User: The target is a Lon N-terminal domain-containing protein from candidate-phyla bacteria: MSSPRPTLILPIFPLPDVTFFPHTLLPLHVFEARYRAMVVDALARDRRLAVVRLRPGFEAAYAGKPAVRDVAGAGEIVSWERLANGRYNILLKGEWRVRLGRERPSDTLYRLVEAHRLEDAPPAADAAPVLARIRAACARLLAALGRPADLLDTALADGQAPGVVADRIAAAVVPDADLRQALLETLEVDRRLARLADALDALVRELSGGRG

The starting design is a 70-residue minibinder: MVKTLREAAKGDPEDKDIAKRMYKLMFKYMKKVVKEEGDDKILIQALLGAALAVGEDITEEELKKYLKED

Predicted starting complex, target first:
């Protein structure tokens, strides 16, 4: 077990179909007034925020405090551009999975929430076979789209934690929002890898089954 | 609310201009990180996503242009 970590207080960015993985980049265009204010405030402080998925049925409560998933991605605004109309383009770099806890009182229209860093449960088994399966599925996806597969050699190179590999590939490749959120919520790396491999195999079958 | 890169890329001409700015911002940052920190692993996530998106969200010519700009 790791040493205790302090509770973070983070502004949260509730979004309907977005999942923010650790060790990945997430570009966002921010136009709603409360979230522009959130960006301004974060840039003046520690540049950190959490991106969390809205629960289904959020629309009625959206202007207030819509329900969100318990597990979110947290990270830093590493680059930004303020546009002439006051909107922002931001680039987020994922740092941690967090479990969201108590909302803290605030004078702002965006929410501040307690966040507790989560740790991966490392693979109990050798990850090499499932990583090879993931590689083969990615190679088939790239081939179906007429793209070179040489990027996979580096993406799956030794020296990366298998959970980080899973997160980077999930962010790049998995289109289904429910699957992306399920992968974010899966702390056991053995399970995350298996779920990712299954998802990629299904995509390969979909492309091969005559959709294109 | 907010737009992701993919949502902006599929939108009207103004949204597509926003998407091009977002790609430029992302690739400029990635080149900086590789140069300063030597961490090319995060670049691979972005390149794999871009390679899968060419023809849907961004043209091959646009991608090559962003990779060449500093």
């Amino acid at each position: 077990m790791s040493s205790p970590r302090p509770t973070l207080i983070l502004p949260i960015f509730p979004l309907p179909d977005v999942t923010f993985f650790p060790h990945t980049l997430l570009p966002l265009h921010v136009f709603e007034a409360r979230y522009r204010a959130m960006v301004v405030d974060a840039l003046a402080r520690d540049r950190r925020l959490a991106v969390v998925r809205l629960r289904p049925g959020f629309e009625a409560a959206y202007a207030g405090k819509p329900a969100v998933r318990d597990v979110a991605g947290a990270g830093e605004i590493v680059s930004w551009e303020r546009l002439a109309n006051g909107r922002y383009n931001i680039l987020l770099k994922g740092e941690w999975r967090v479990r969201l806890g108590r909302e803290r009182p605030s004078d702002t229209l965006y929410r501040l929430v307690e966040a507790h860093r989560l740790e991966d449960a490392p693979p109990a088994a050798d990850a090499a076979p499932v990583l090879a399966r993931i590689r083969a599925a990615c190679a088939r996806l790239l081939a179906a789209l007429g793209r070179p597969a040489d990027l996979l050699d580096t993406a799956l190179a030794d020296g990366q934690a298998p959970g980080v590999v899973a997160d980077r590939i999930a962010a790049a490749v998995v289109p289904d929002a429910d699957l992306r959120q399920a992968l974010l919520e899966t702390l056991e790396v053995d399970r995350r890898l298996a779920r990712l491999a299954d998802a990629l195999d299904a995509l390969v079958r979909e492309l091969s089954g005559g959709r294109g | 609310m907010v737009k992701t890169l993919r949502e902006a890329a599929k939108g009207d001409p103004e949204d597509k201009d926003i998407a091009k700015r977002m790609y430029k911002l992302m690739f400029k940052y990635m080149k900086k990180v590789v140069k300063e920190e030597g961490d090319d692993k995060i670049l691979i996530q972005a390149l794999l996503g871009a390679a899968l998106a060419v023809g849907e969200d961004i043209t091959e010519e646009e991608l090559k242009k962003y990779l060449k700009e500093d």

How does it sit?

Model: Its opening strand pairs with the target's backbone at His29. Helix 2 lies across the target's sheet around Pro27 and Leu91, and helix 3 meets the target's helices near Leu151 and Ala172. These structures and all the outcomes are model predictions, untested by experiment.

User: Binder Val2 touches target Phe13, Leu15 and Leu28 through Val30; binder Tyr29 covers target Leu25, Val78 and Leu91. Does Val2Met with Tyr29Ala raise, lower or preserve binding?

Model: It lowers predicted binding, so the start remains the running best. Met2 finds no lasting partner and Ala29 only grazes the sheet, suggesting lost hydrophobic packing.

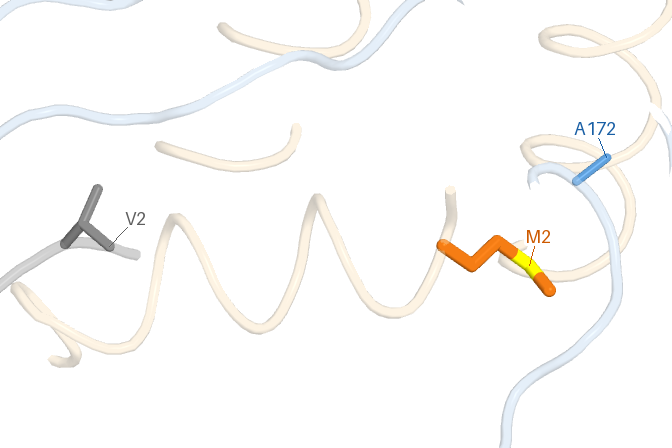
Val2Met near target Ala172, with the old binder overlaid on the new pose (old side chain gray, new orange, target blue). In every panel, a dashed line is a polar contact in that particular model; the text goes by what most predictions agree on, which may be fewer bonds.

User: Binder Arg21 forms a salt bridge with target Glu81, and binder Leu48 touches target Leu142, Ala172 and Val173. How do Arg21Val and Leu48Ile alter the interaction?

Model: The predicted interaction is greatly diminished. No reliable pose emerges, though losing the charge pair and putting beta-branched residues into helices could both hurt.

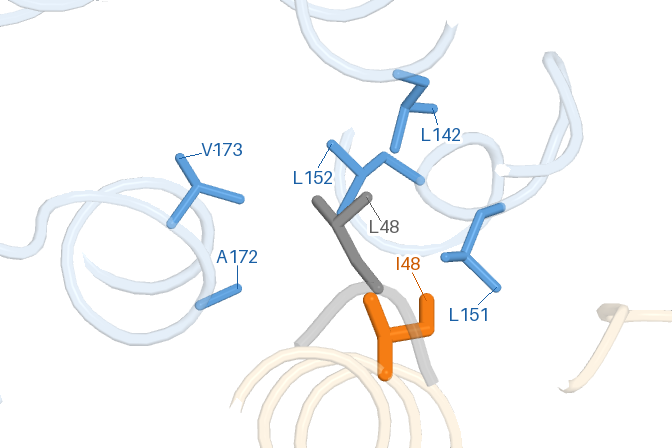
Leu48Ile with target Leu142, Ala172 and Val173.

User: Binder Met1 touches target Pro16, Glu32 and Tyr62; binder Leu25 lies against target Trp80 and its neighbors. Do Met1Ser and Leu25Phe improve on the running best?

Model: No, modelled binding is on a par, and neither is kept. Ser1 still makes backbone hydrogen bonds and Phe25 covers much the same patch, which may explain the tolerance.

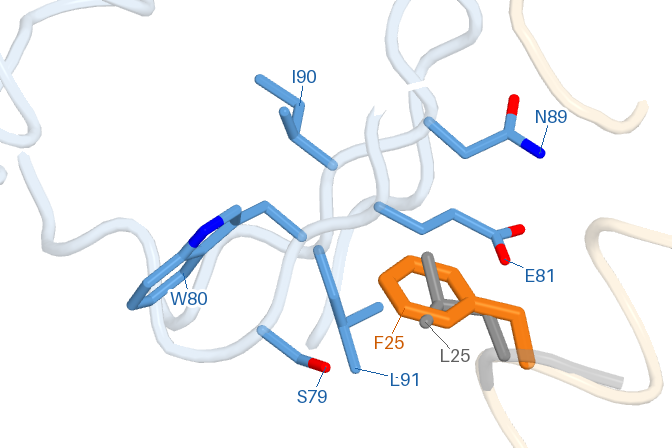
Leu25Phe with target Ser79, Trp80 and Asn89.

User: Binder Leu5 touches target Pro27, binder Lys41 target Gln160, and binder Ile44 target Thr154 and Ala155. True or false: Leu5Arg, Lys41Gly and Ile44Ala together weaken binding.

Model: False; predicted binding barely shifts, and the start stays. Arg5 and Ala44 keep the same partners, while Gly41 loosens a contact that seems dispensable.

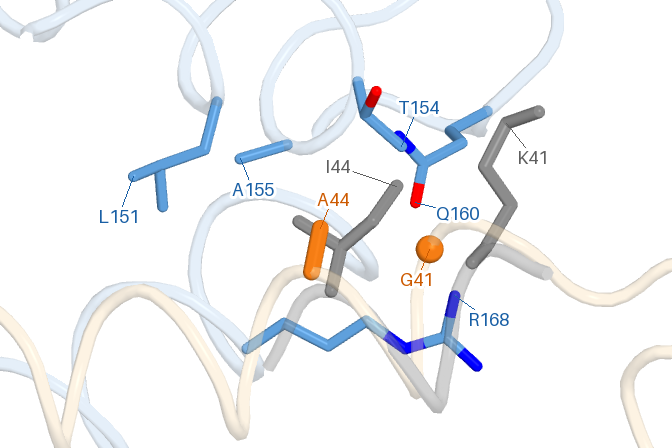
Ile44Ala and Lys41Gly with target Thr154, Ala155 and Gln160.

User: Binder Met26 rests on target Pro27 and Leu91, and binder Ala51's backbone bonds to target Arg147. What do Met26Glu and Ala51Leu do to binding?

Model: They preserve it in the model and are not carried forward. Those contacts persist, and Leu51 adds target Leu151 without evident benefit.

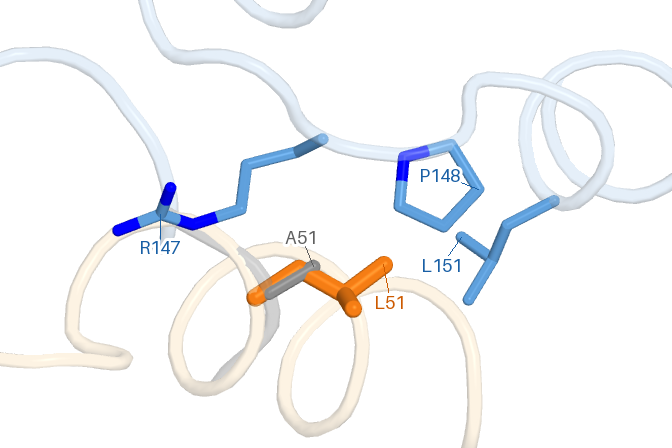
Ala51Leu with target Arg147, Pro148 and Leu151.

User: Beside the Arg21 salt bridge, binder Met22 touches target Pro27 through His29 and Asn89. Binder Gln45 hydrogen-bonds to target Leu25's backbone. How do Arg21Asn, Met22Ile and Gln45Tyr change the interaction?

Model: It is predicted to be greatly diminished. With no trustworthy pose, contacts cannot explain why, though both polar links are plausibly lost.

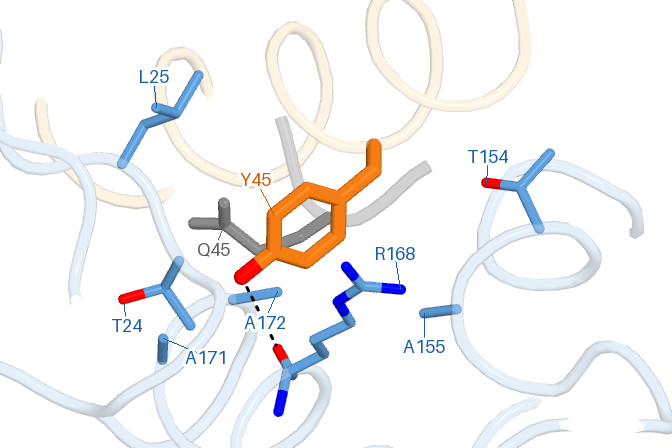
Gln45Tyr with target Thr24, Leu25 and Arg168.

User: Binder Val2 sits against target Phe13, binder Lys41 against target Gln160, and binder Ile42 against target Thr24, Leu25 and Lys93. Is the Val2Trp, Lys41Gln and Ile42Asp design an improvement?

Model: No, computed binding declines. The pose shifts, with Trp2 moving toward target Pro16, Gln41 to target Thr154 and Asp42 to target Leu152. Tryptophan may be too large for valine's site, and aspartate poorly replaces nonpolar packing.

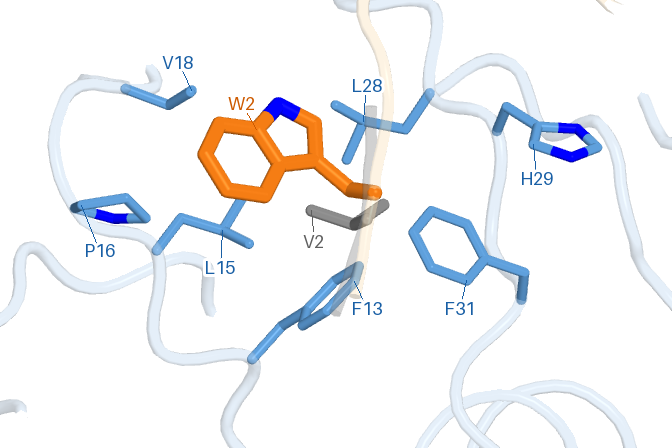
Val2Trp with target Phe13, Leu15, Pro16 and Val18.

User: In helix 3, Leu47 touches target Leu151, and Leu52 touches target Leu142 and Val173. True or false: Leu47Lys with Leu52Pro weakens binding.

Model: True, it is expected to weaken. Neither new residue holds a contact, and proline probably distorts the helix.

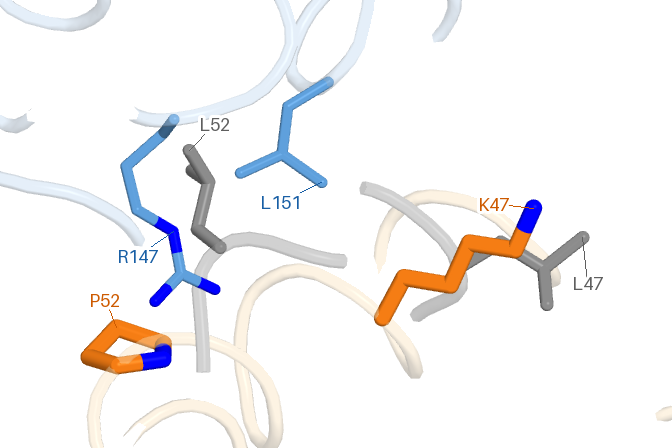
Leu52Pro and Leu47Lys near target Arg147 and Leu151, with the old binder overlaid on the new pose.

User: Binder Glu37 has no stable partner, and binder Gly49 just brushes target Ala172. Do Glu37Ile and Gly49Lys raise, lower or preserve binding?

Model: They lower predicted binding. Ile37 stays unengaged, while Lys49 reaches target Leu152. Other helix 3 contacts disappear, perhaps because lysine crowds that face.

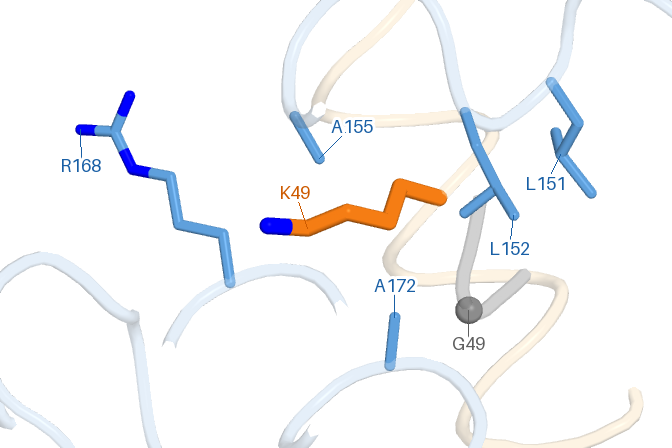
Gly49Lys with target Leu152 and Ala172.

User: Binder Met22 lies on the sheet around target Pro27, and binder Leu52 on target Leu142 and Val173. How do Met22Leu and Leu52Ala alter the interaction?

Model: The predicted interaction is greatly enhanced, making this the running best. Leu22 keeps target Pro27, Leu28 and Asn89, while Ala52 disengages. The binder settles differently, its Asp40 pairing with target Arg168. Leucine may fit the sheet better, or alanine may free helix 3; neither swap is isolated.

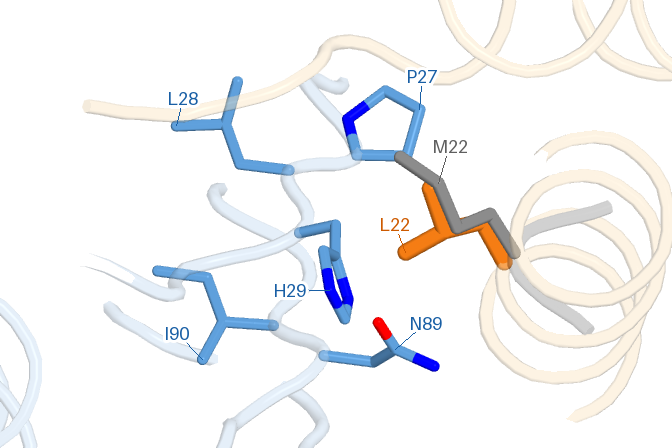
Met22Leu with target Pro27, Leu28 and Asn89.

User: Binder Val2 now touches target Phe13, Leu15 and Val30, binder Ile42 touches target Ala155 and Arg168, and binder Tyr66 has no lasting contact. Do Val2Ala, Ile42Tyr and Tyr66Lys improve binding?

Model: Yes, predicted binding improves, and all three carry forward. Ala2 keeps only target Phe13, Tyr42 lies against target Thr24 and Arg168, and Lys66 stays free. Binder Arg6 and Gln45 gain hydrogen bonds to target Ala172 and Thr154, respectively, which may help alongside the ring's packing.

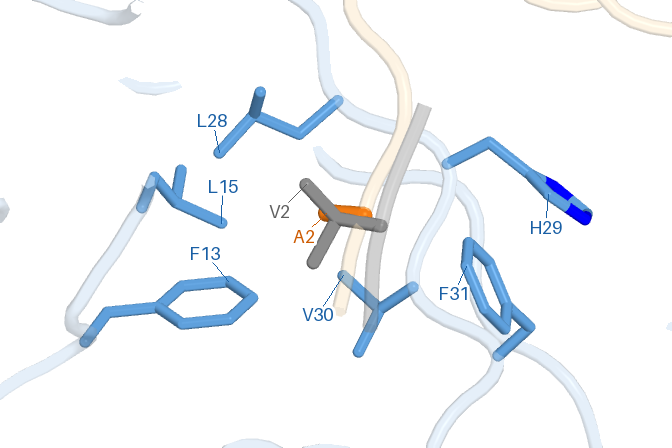
Val2Ala with target Phe13, Leu15 and Val30.

User: Binder Arg21 meets target Glu81 and Leu83, while Leu22 and Tyr42 sit as just described. True or false: Arg21Tyr, Leu22Met and Tyr42Glu weaken binding.

Model: True, it becomes much weaker in the model. Tyr21 only skims target Asn89, Met22 trades that residue for target His29, and Glu42 retains just target Arg168. Losing the salt bridge and aromatic packing probably contributes.

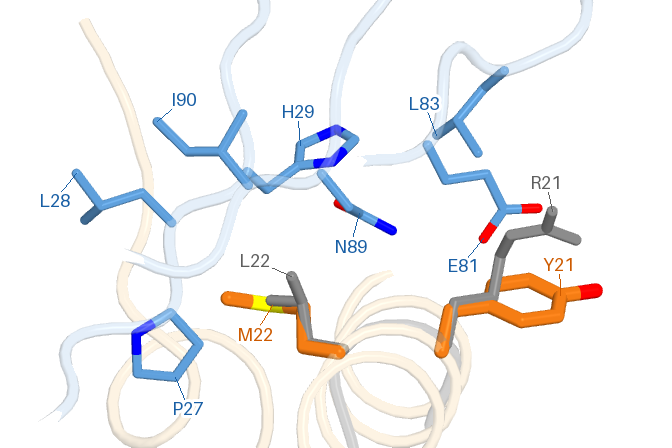
Leu22Met and Arg21Tyr with target Pro27, Glu81 and Asn89.

User: Binder Ala2 touches target Phe13, and binder Tyr42 target Thr24 and Arg168. Which way do Ala2Leu and Tyr42Asp move binding?

Model: They sharply lower predicted binding. Leu2 adds target Leu15 and Leu28, and Asp42 forms a salt bridge with target Arg168, so the new contacts alone don't explain it. Tyrosine's ring may matter more than a charge pair.

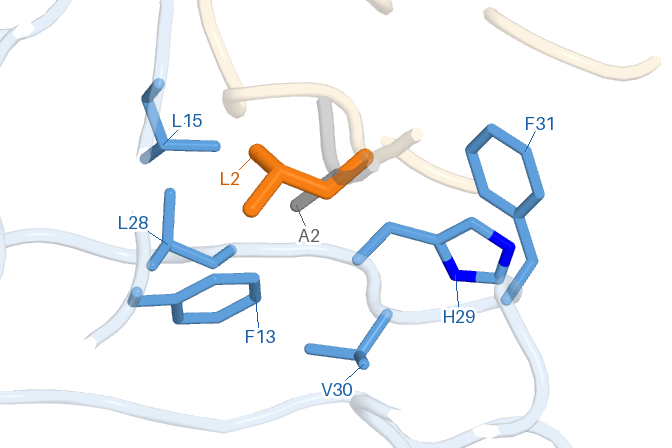
Ala2Leu with target Phe13, Leu15 and Leu28.

User: Binder Glu7 grazes target Val18, binder Leu22 sits on the sheet, and binder Gln45 hydrogen-bonds to target Thr154 and Ala155. How do Glu7Asn, Leu22Pro and Gln45Phe affect the interaction?

Model: The computed interaction is greatly diminished. In a shifted pose, Asn7 brushes target Phe31 and Pro22 keeps only target Pro27. Proline likely disrupts helix 2, and Phe45 cannot replace glutamine's side-chain hydrogen bonds.

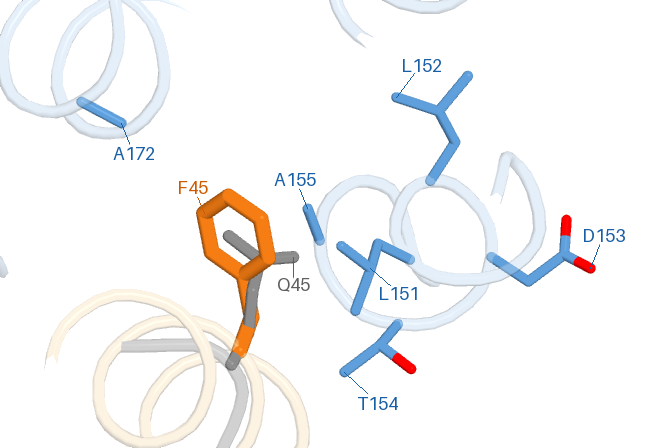
Gln45Phe with target Thr154, Ala155 and Ala172.

User: Binder Met30 and Asp39 currently lack stable target contacts. Does Met30Ile with Asp39Glu improve on the running best?

Model: Yes, modelled binding improves, and both are kept. Ile30 reaches target Leu25, whose backbone gains a hydrogen bond from binder Tyr42. Snugger packing is a plausible reason, though Glu39, free in its loop, could help indirectly.

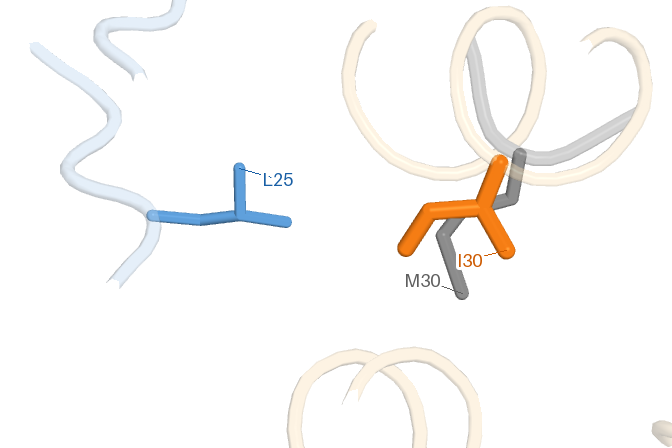
Met30Ile with target Leu25.

User: Binder Met1 contacts target Pro16, Phe31, Glu32 and Tyr62, binder Ile18 target His29, and binder Met26 target Pro27 and Leu91. True or false: Met1Leu, Ile18His and Met26Tyr weaken binding.

Model: True, predicted binding becomes far weaker. Leu1 detaches, His18 scarcely reaches target His29, and Tyr26 adds target Leu25. The pose moves and binder Lys3 and Leu5 lose their backbone pairing, a likely cause.

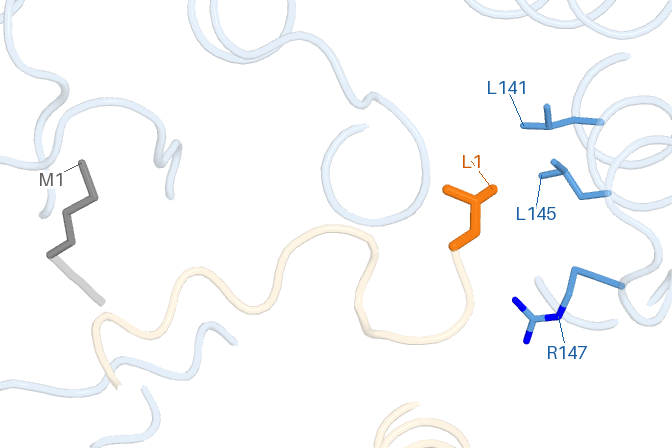
Met1Leu near target Leu141, Leu145 and Arg147, with the old binder overlaid on the new pose.

User: Which design is best overall?

Model: The one carrying Val2Ala, Met22Leu, Met30Ile, Asp39Glu, Ile42Tyr, Leu52Ala and Tyr66Lys has a confidently modelled interface and is predicted to bind far better than the start: MAKTLREAAKGDPEDKDIAKRLYKLMFKYIKKVVKEEGEDKYLIQALLGAAAAVGEDITEEELKKKLKED

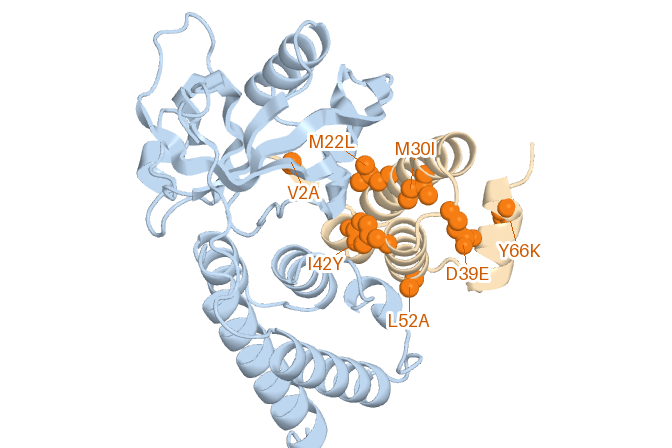
The final complex, target pale blue and binder pale orange, with changed side chains as orange spheres.

User: What does this target want from a binder?

Model: The predictions favor an opening strand paired with the target's backbone from Pro27 to Glu32, with Met1 anchoring it and a small residue sufficing at position 2. On helix 2, they favor Arg21 opposite target Glu81, and hydrophobic packing from binder Leu22, Leu25, Met26, Tyr29 and Ile30. On helix 3, they favor aromatic Tyr42 against target Thr24 and Arg168, and hydrogen-bonding Gln45 beside target Thr154.

They disfavor helical prolines, replacing Arg21, bulk at position 2, acids at 42 and aromatics at 45. Because the swaps come in groups, each preference remains an inference.